# Side-chain replacements in a minibinder for a *Bosea vaviloviae* protein

The binder covered a largely helical surface, with a hydrophobic centre and charged edges, on a peptidoglycan binding-like domain-containing protein from *Bosea vaviloviae*.

Target sequence: MENIMVKVIKGRDSVHLGVSLGVGPGRANNIDDVTLVQYMLNLWLQHPETALVKSNAGDRGKPLATDGIIGPKTKAQILLFQEDQKYSGFSFICDGRMDRYDSDFASKRIYYSMYLLHISLMALHGVPVHEMRYFPGFPKRILAMARRASQAA

Starting binder, 63 residues: MLSDEKVKELIEKNGGKKGFLHYLVKKIAELEFLPDKEGSDEEIYELFKAYVEVKKEVYKEIQ

Here is the predicted structure of the unmutated complex.
């Protein structure tokens, strides 16, 4: 039995926490990947700077439980984020999928929804997701990987 | 490195604020992840700052 955890992706000056197998329709949806995506979507949509997106979303804008279970609310917020990025000139396919990327994504010129979400969070919060391990509500399930990412930085 | 004038120039070159946000995300990825590129912490920080400021303007336009 394979125990799949979230992925640490290292760049020159940065470290990303990403999904290992992916979230969304037709993806593995392992509990750690889904937990990470739920937490990151909350960090994005519940931020004061995204208040207009949240307000326009109605019930879809409510905070997600970080329970690692991909349900309708999580799927809707993945799509909401992808539509926000399409509005901002990215993500021409809003397929509800948060796919895995590796450190070679830039050489392939493939700009994944998970990368766009990481960039959005860095811009909104000023710190990478693994540095939020000290914040209230950080999911315990991914804490060990956040500590590893911090050591890699 | 990114003066207000340079930002305006890049916005125009990229077809508007949305295209500029696209450019910034790609540029950050190149500086952080391409093996034959180099980017200082200061350069990447300035790109993030420009992203934040222009993204705020884009969000205001949702109204």
């Amino acid at each position: 039995m394979e125990n799949i955890m979230v992925k640490v992706i290292k760049g020159r000056d940065s470290v990303h926490l990403g999904v290992s197998l992916g979230v969304g329709p037709g993806r593995a949806n392992n509990i750690d990947d889904v937990t990470l995506v739920q937490y990151m979507l909350n960090l994005w949509l519940q931020h004061p700077e995204t208040a207009l997106v949240k307000s326009n979303a109605g019930d879809r804008g409510k905070p997600l439980a970080t329970d690692g279970i991909i349900g309708p609310k999580t799927k809707a917020q993945i799509l909401l984020f992808q539509e926000d990025q399409k509005y901002s000139g990215f993500s021409f396919i809003c397929d509800g999928r948060m796919d895995r990327y590796d450190s070679d994504f830039a050489s392939k010129r493939i700009y994944y929804s998970m990368y766009l979400l990481h960039i959005s969070l860095m811009a909104l919060h000023g710190v990478p997701v693994h540095e939020m391990r000290y914040f209230p509500g950080f999911p315990k399930r991914i804490l060990a990987m956040a500590r590893r990412a911090s050591q890699a930085a | 490195m990114l003066s207000d004038e340079k930002v305006k120039e890049l916005i125009e070159k990229n077809g508007g604020k949305k295209g500029f946000l696209h450019y910034l995300v790609k540029k950050i990825a190149e500086l952080e992840f391409l093996p034959d590129k180099e980017g200082s912490d200061e350069e990447i920080y300035e790109l993030f700052k420009a992203y934040v400021e222009v993204k705020k303007e884009v969000y205001k336009e949702i109204q």

The binder's second helix lay across target Phe90, Tyr115 and Ile119 and ended near target Arg12. Its third helix ran from target Met122 and Ala123 past Glu49 and Asp84 to Tyr87. All structures and outcomes were computed, and none was checked by experiment. Each round applied replacements to the best binder so far, called the parent, and was judged against it.

## Round 1

I62K was predicted to improve binding. Near the end of the binder's third helix, lysine lay against target Tyr87 as isoleucine had. Its long chain can cover a ring while leaving the charge in water, which may suit this position. Binder Glu32 also gained a backbone hydrogen bond to target Asp13. The variant became the parent.

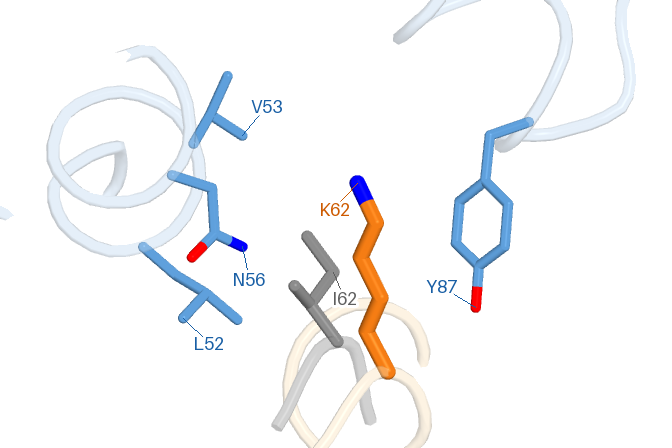
I62K near target Leu52, Val53 and Tyr87, with the old side chain gray, the new one orange and target residues blue. The close-ups each come from a single predicted structure, whose polar contacts are dashed; the text follows the consensus of the predictions, so the two can differ.

## Round 2

F33D/P35K/Y45K left predicted affinity about the same. Binder Phe33, at the end of the second helix, had packed against a patch including target Lys10, His16 and Phe105. Aspartate instead formed a salt bridge with target Arg109 and a hydrogen bond to the Ala106 backbone, perhaps offsetting the lost packing. Binder position 35 only grazed the target, and 45 made no lasting contact. The parent was kept.

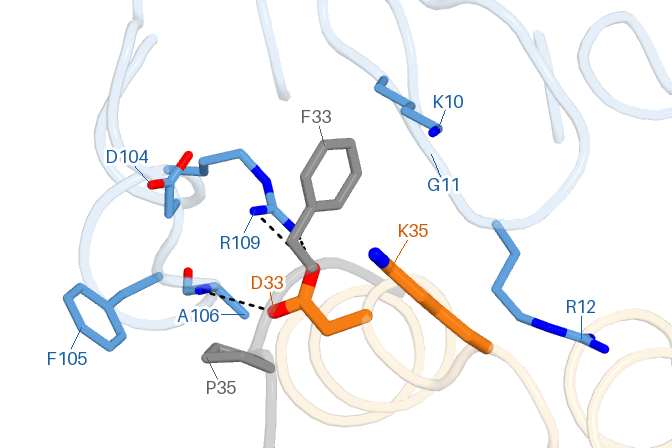
F33D and P35K with target Lys10, Arg12, Phe105 and Arg109.

## Round 3

F33S/E38Y/K55N was predicted to destabilize the complex severely and was discarded. Binder Ser33 traded aromatic packing for a hydrogen bond to target Arg109. In the binder's loop, Tyr38 lost the glutamate's salt bridge to target Arg12. On its third helix, Asn55 lost the lysine's salt bridge to target Asp84 and hydrogen bond to Ser88. Removing these charge pairs plausibly hurt, although no replacement was tested separately.

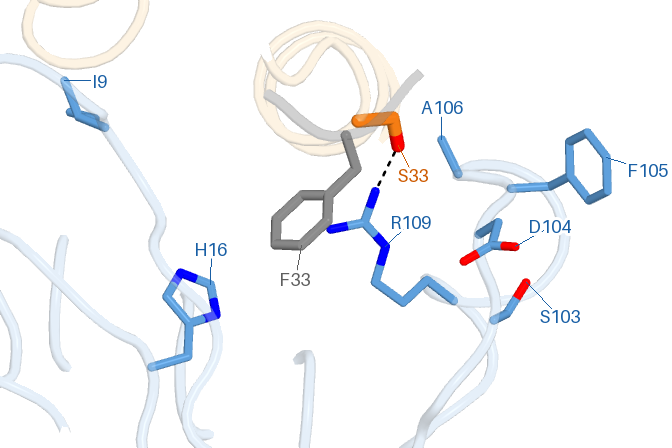
F33S with target His16, Phe105 and Arg109.

## Round 4

With P35K alone, predicted affinity was lower, so the parent stayed. The binder's loop proline had only brushed target Arg12, and lysine made no stable contact. Binder Glu32 lost its contacts with target Asp13 and Ser14. A more flexible loop might account for this, but the direct contacts explained little.

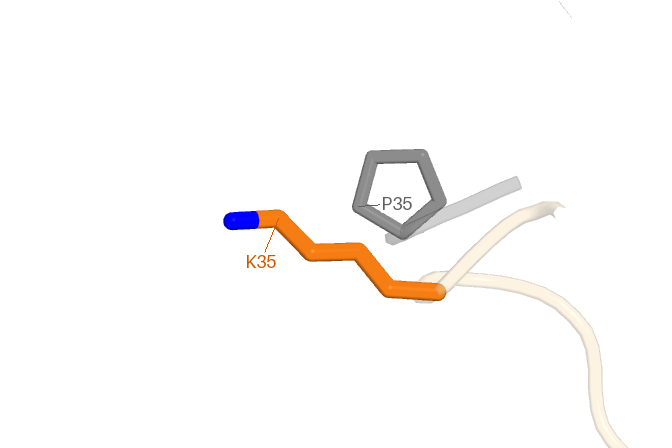
P35K, with no target residue close enough to be drawn.

## Round 5

H22N/P35K/V58I was predicted to boost binding and became the parent. On the binder's second helix, Asn22 kept the histidine's packing against target Phe90 and added a hydrogen bond to the exposed backbone of Gly89. Binder Ile58 met target Tyr87 as valine had, and binder Tyr51 gained a hydrogen bond to target Ser120. Lys35 hardly reached the target and had been unfavorable alone, so the gain probably came from one or both of the other replacements.

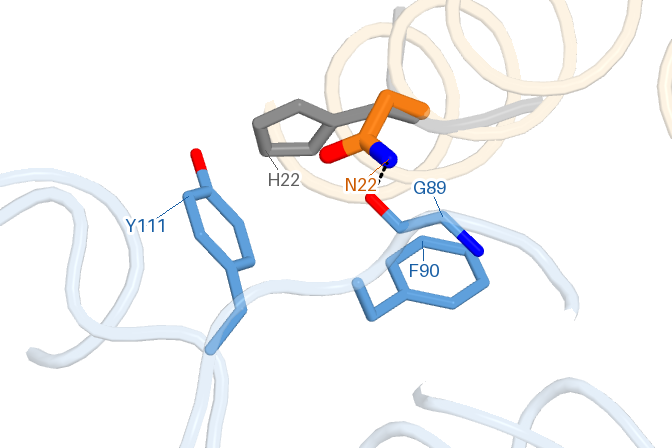
H22N beside target Gly89, Phe90 and Tyr111.

## Round 6

F33D/Y45K/K56R was predicted to stabilize the complex, and all three replacements were carried forward. Binder Asp33 again exchanged aromatic packing for a salt bridge with target Arg109, while binder Val25 gained contact with target Ile110. Binder Arg56 preserved the lysine's salt bridge to target Glu49, and Lys45 stayed off the interface. Unlike round 2, this round added Arg56 and began from a parent already carrying Asn22, Lys35 and Ile58, so Asp33 alone could not be credited.

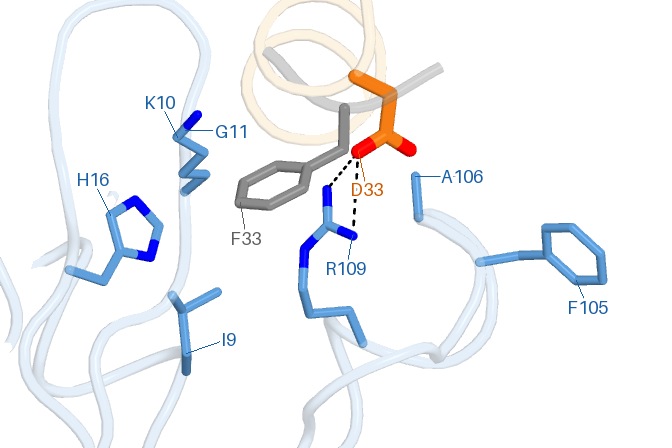
F33D with target Lys10, His16, Phe105 and Arg109.

## Round 7

S3T/F48L/R56K had no appreciable effect on predicted binding and was not adopted. On the binder's third helix, Leu48 still touched target Met122 and Ala123 but no longer reached Ile119. Binder Lys56 maintained the salt bridge to target Glu49, suggesting that either positive side chain could serve. Binder position 3 remained away from the interface.

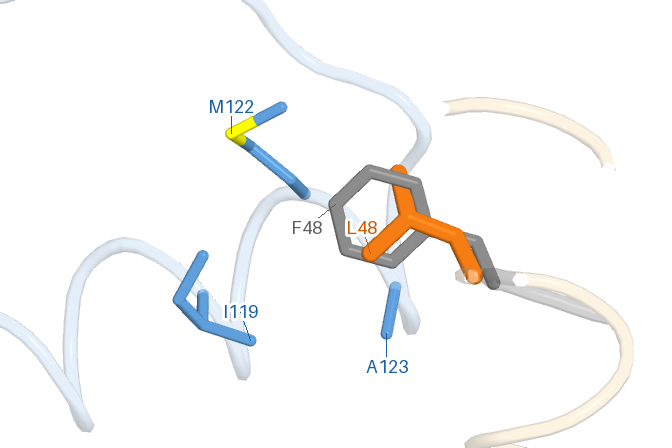
F48L against target Ile119, Met122 and Ala123.

## Round 8

F48L by itself also left predicted affinity essentially unchanged. The smaller side chain again gave up target Ile119 while keeping Met122 and Ala123, and binder Ile28 picked up contact with Ile119. This hydrophobic patch apparently did not require an aromatic ring. The parent retained Phe48.

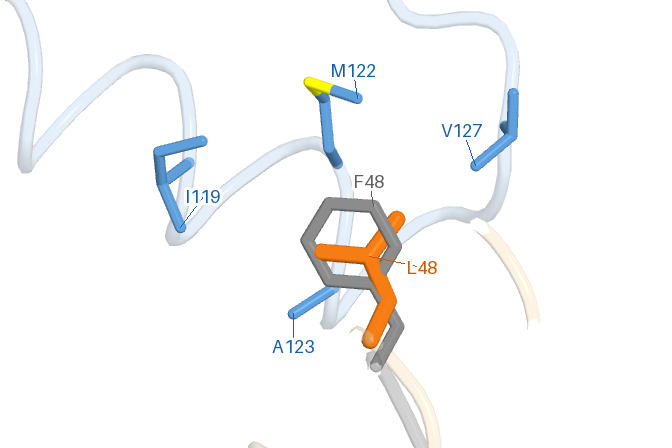
F48L with target Ile119, Met122, Ala123 and Val127.

## Round 9

V54A was about as likely to bind as the parent, by the model. Neither side chain at this third-helix position had steady contact with the target, which probably explained the tolerance. Neighboring binder Lys55 lost its packing against target Ser88 at no evident cost. The replacement was not kept.

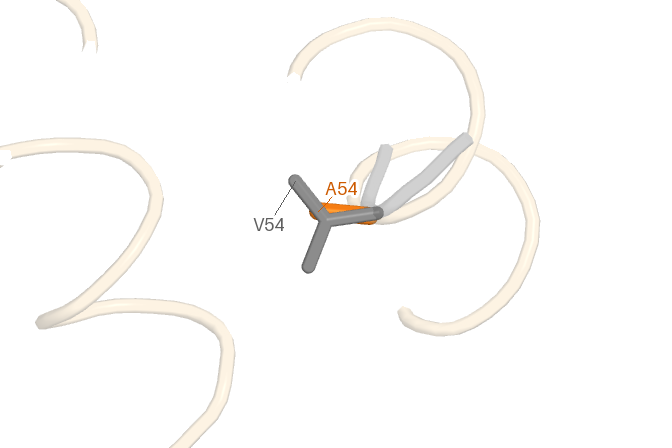
V54A, with no target residue within drawing range.

## Round 10

N22Q/A29I/K62E made little difference to predicted binding, and the parent stood. Binder Gln22 retained the hydrogen bond to the target Gly89 backbone. On the second helix, binder Ile29 extended the alanine's packing from target Ala106 and Tyr115 to Arg109 and Ile110, but lost its backbone hydrogen bond to Arg109. Binder Glu62 largely withdrew from target Tyr87. Small gains and losses may have cancelled.

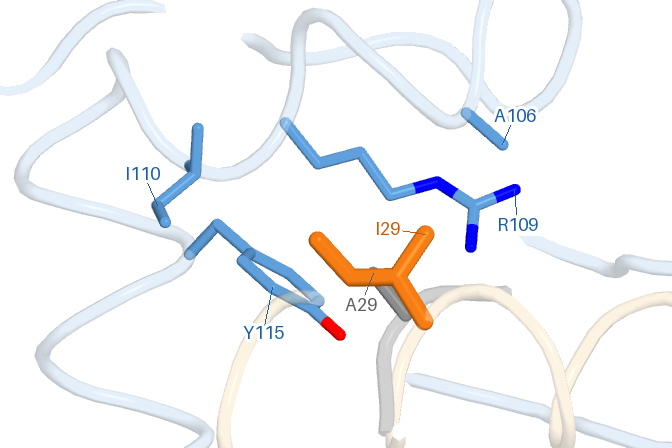
A29I among target Ala106, Arg109, Ile110 and Tyr115.

## Round 11

Predicted affinity held steady with L31E/S40Q/F48L, which was set aside. Binder Glu31 lost the leucine's marginal contact with target Arg12. In the loop, binder Gln40 gave up the serine's hydrogen bond to Arg12 and only skimmed target Asp13. Binder Leu48 behaved as before. These peripheral contacts with Arg12 therefore seemed dispensable.

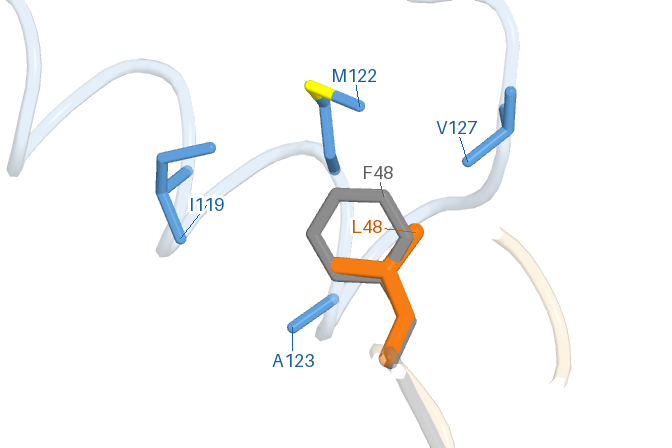
F48L facing target Ile119, Met122, Ala123 and Val127.

## Round 12

A29V was predicted neither to improve nor to impair binding. Valine packed against target Ala106 and Tyr115 just as alanine had, without the backbone hydrogen bond to Arg109. The site evidently had room for a branched side chain but offered no reward for it. The parent kept Ala29.

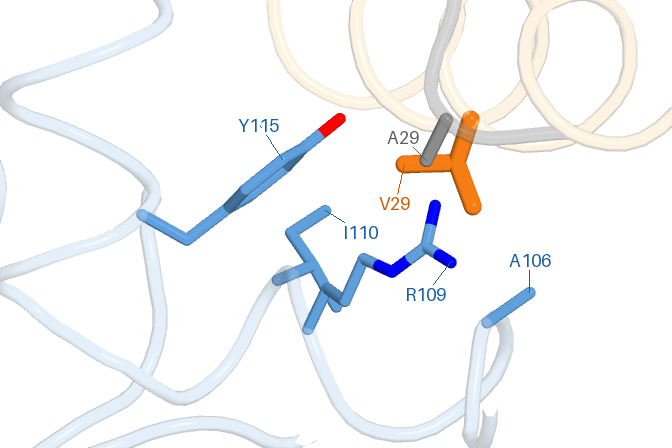
A29V beside target Ala106, Arg109, Ile110 and Tyr115.

## Round 13

V52Y was predicted to diminish binding sharply and was rejected. Binder Val52, midway along the third helix, had fitted against target Glu49 and Ala123. Tyrosine also reached target Leu124, but binder Tyr51 lost its hydrogen bond to target Ser120, and binder Lys55 its packing on target Ser88. The ring was probably too bulky to let the helix seat properly.

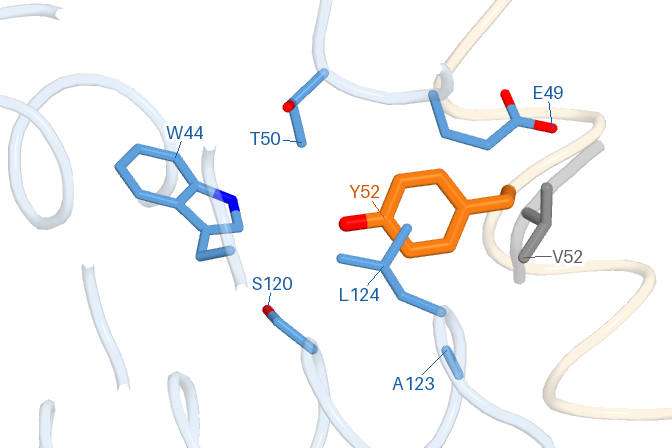
V52Y near target Trp44, Glu49, Ser120, Ala123 and Leu124.

## Round 14

A29D/D33F/Y51I was far less likely to bind, by the model, and was dropped. The binder shifted on the target. Its Asp29 moved to target Tyr111, and its Phe33 packed against target Arg109 in place of the salt bridge. Binder Ile51 touched target Phe90, abandoning the tyrosine's packing on Ile119 and Ala123 and its hydrogen bond to Ser120. Since earlier parents had accommodated Phe33, losing Tyr51 was a plausible cause, though it was not isolated.

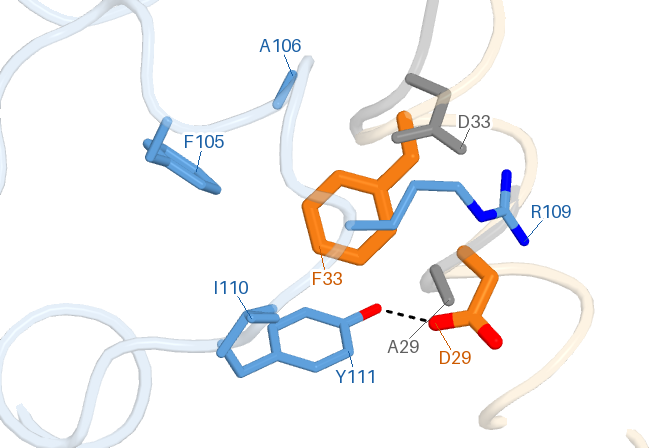
D33F and A29D with target Phe105, Arg109 and Tyr111, the old binder laid onto the new pose.

## Round 15

A29D alone gave about the same predicted affinity as the parent, which was retained. The aspartate formed a salt bridge with target Arg109 and a hydrogen bond to Tyr115, and packed against Ala106 and Ile110. The cost of partly burying a charge may have balanced these bonds. This replacement was thus insufficient to explain the loss in round 14.

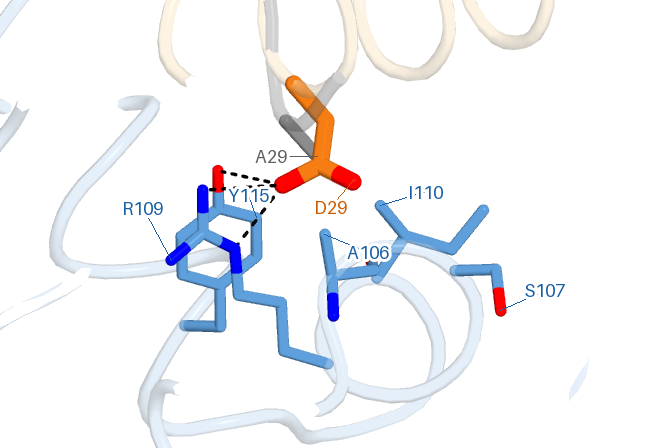
A29D with target Ala106, Arg109, Ile110 and Tyr115.

## Round 16

With N22Q, the predicted stability of the complex was essentially unaltered. The longer amide kept the hydrogen bond to the target Gly89 backbone and the packing on Phe90, and lay against Gly89 as well. Either amide appeared to satisfy this target loop, and Asn22 stayed in the parent.

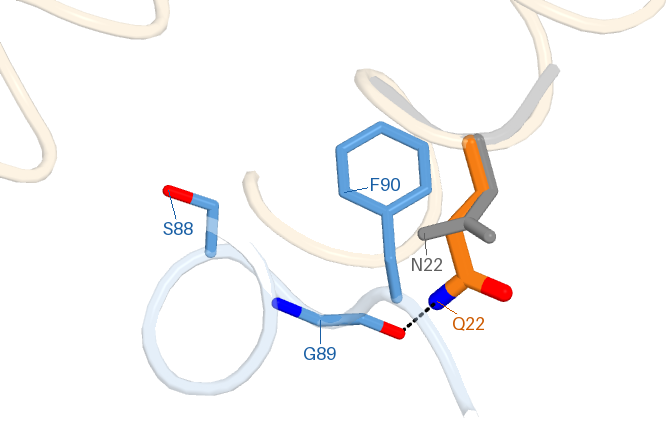
N22Q beside target Ser88, Gly89 and Phe90.

## Round 17

V25I/S40I/R56K was predicted to impair binding greatly and was not carried forward. Binder Ile25 added target Ile119 to the valine's contacts with Phe90 and Ile110, yet binder Leu21 left Phe90 and binder Tyr51 lost its hydrogen bond to target Ser120. Binder Ile40 no longer bonded to target Arg12, while binder Lys56 still paired with target Glu49. Lys56 and loss of the Ser40 bond had each been tolerated in other combinations, so crowding at position 25 was a reasonable but unproven explanation.

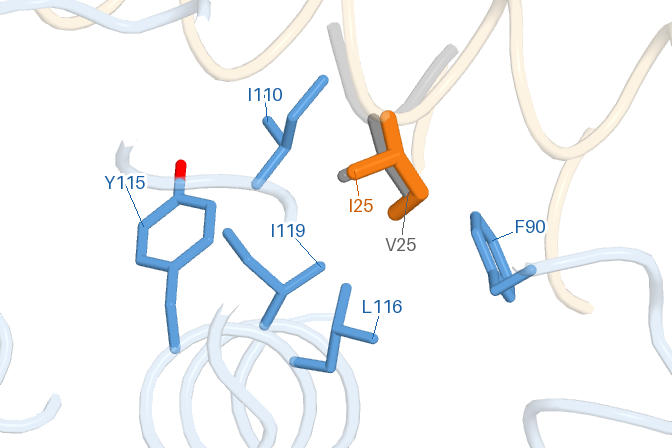
V25I among target Phe90, Ile110, Tyr115 and Ile119.

## Round 18

A29I/E30Q/K62I produced no clear change in predicted affinity and was not adopted. Binder Ile29 repeated its broader packing from round 10, and Gln30 lost a faint contact with target Ala106. Binder Ile62 touched target Leu52 and Tyr87, while binder Tyr59 left Leu52. The advantage of lysine in round 1 may have depended on context or been masked here.

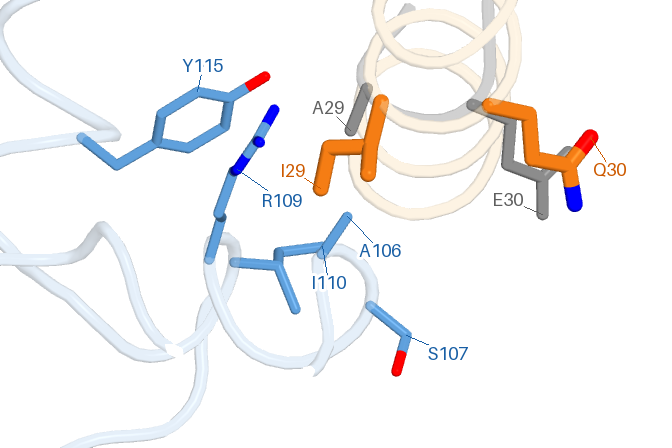
A29I and E30Q near target Ala106, Arg109, Ile110 and Tyr115.

## What the predictions favor

The best design overall came from round 6 and carried H22N/F33D/P35K/Y45K/K56R/V58I/I62K. Its interface was modelled with confidence, and its predicted affinity was much higher than that of the starting binder.

Final binder: MLSDEKVKELIEKNGGKKGFLNYLVKKIAELEDLKDKEGSDEEIKELFKAYVEVKREIYKEKQ

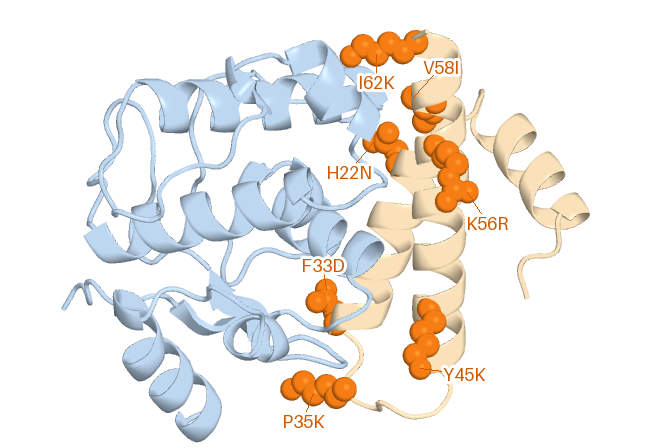
The whole final complex, with the target pale blue, the binder pale orange and side chains that differ from the start as orange spheres.

The predictions favored a closely fitted hydrophobic centre. Valines at binder positions 25 and 52 met target Phe90 and Ile110, and Glu49 and Ala123, respectively. Phenylalanine or leucine at binder position 48 covered target Met122 and Ala123, and binder Tyr51 combined packing on target Ile119 with a hydrogen bond to Ser120. Binder Ile58, Tyr59 and Lys62 continued the interface over target Leu52, Val53 and Tyr87.

Around this centre, the favored design had complementary polar groups: an amide at binder position 22 for the target Gly89 backbone, aspartate at 33 for target Arg109, lysine at 55 for target Asp84, and arginine or lysine at 56 for target Glu49. Binder position 29 accepted alanine, valine, isoleucine or aspartate.

The predictions argued most clearly against a bulky ring at binder position 52, and against P35K on its own. Enlarging Val25, replacing Tyr51 and removing the charges at 38 and 55 also appeared risky, although each was seen only alongside other replacements.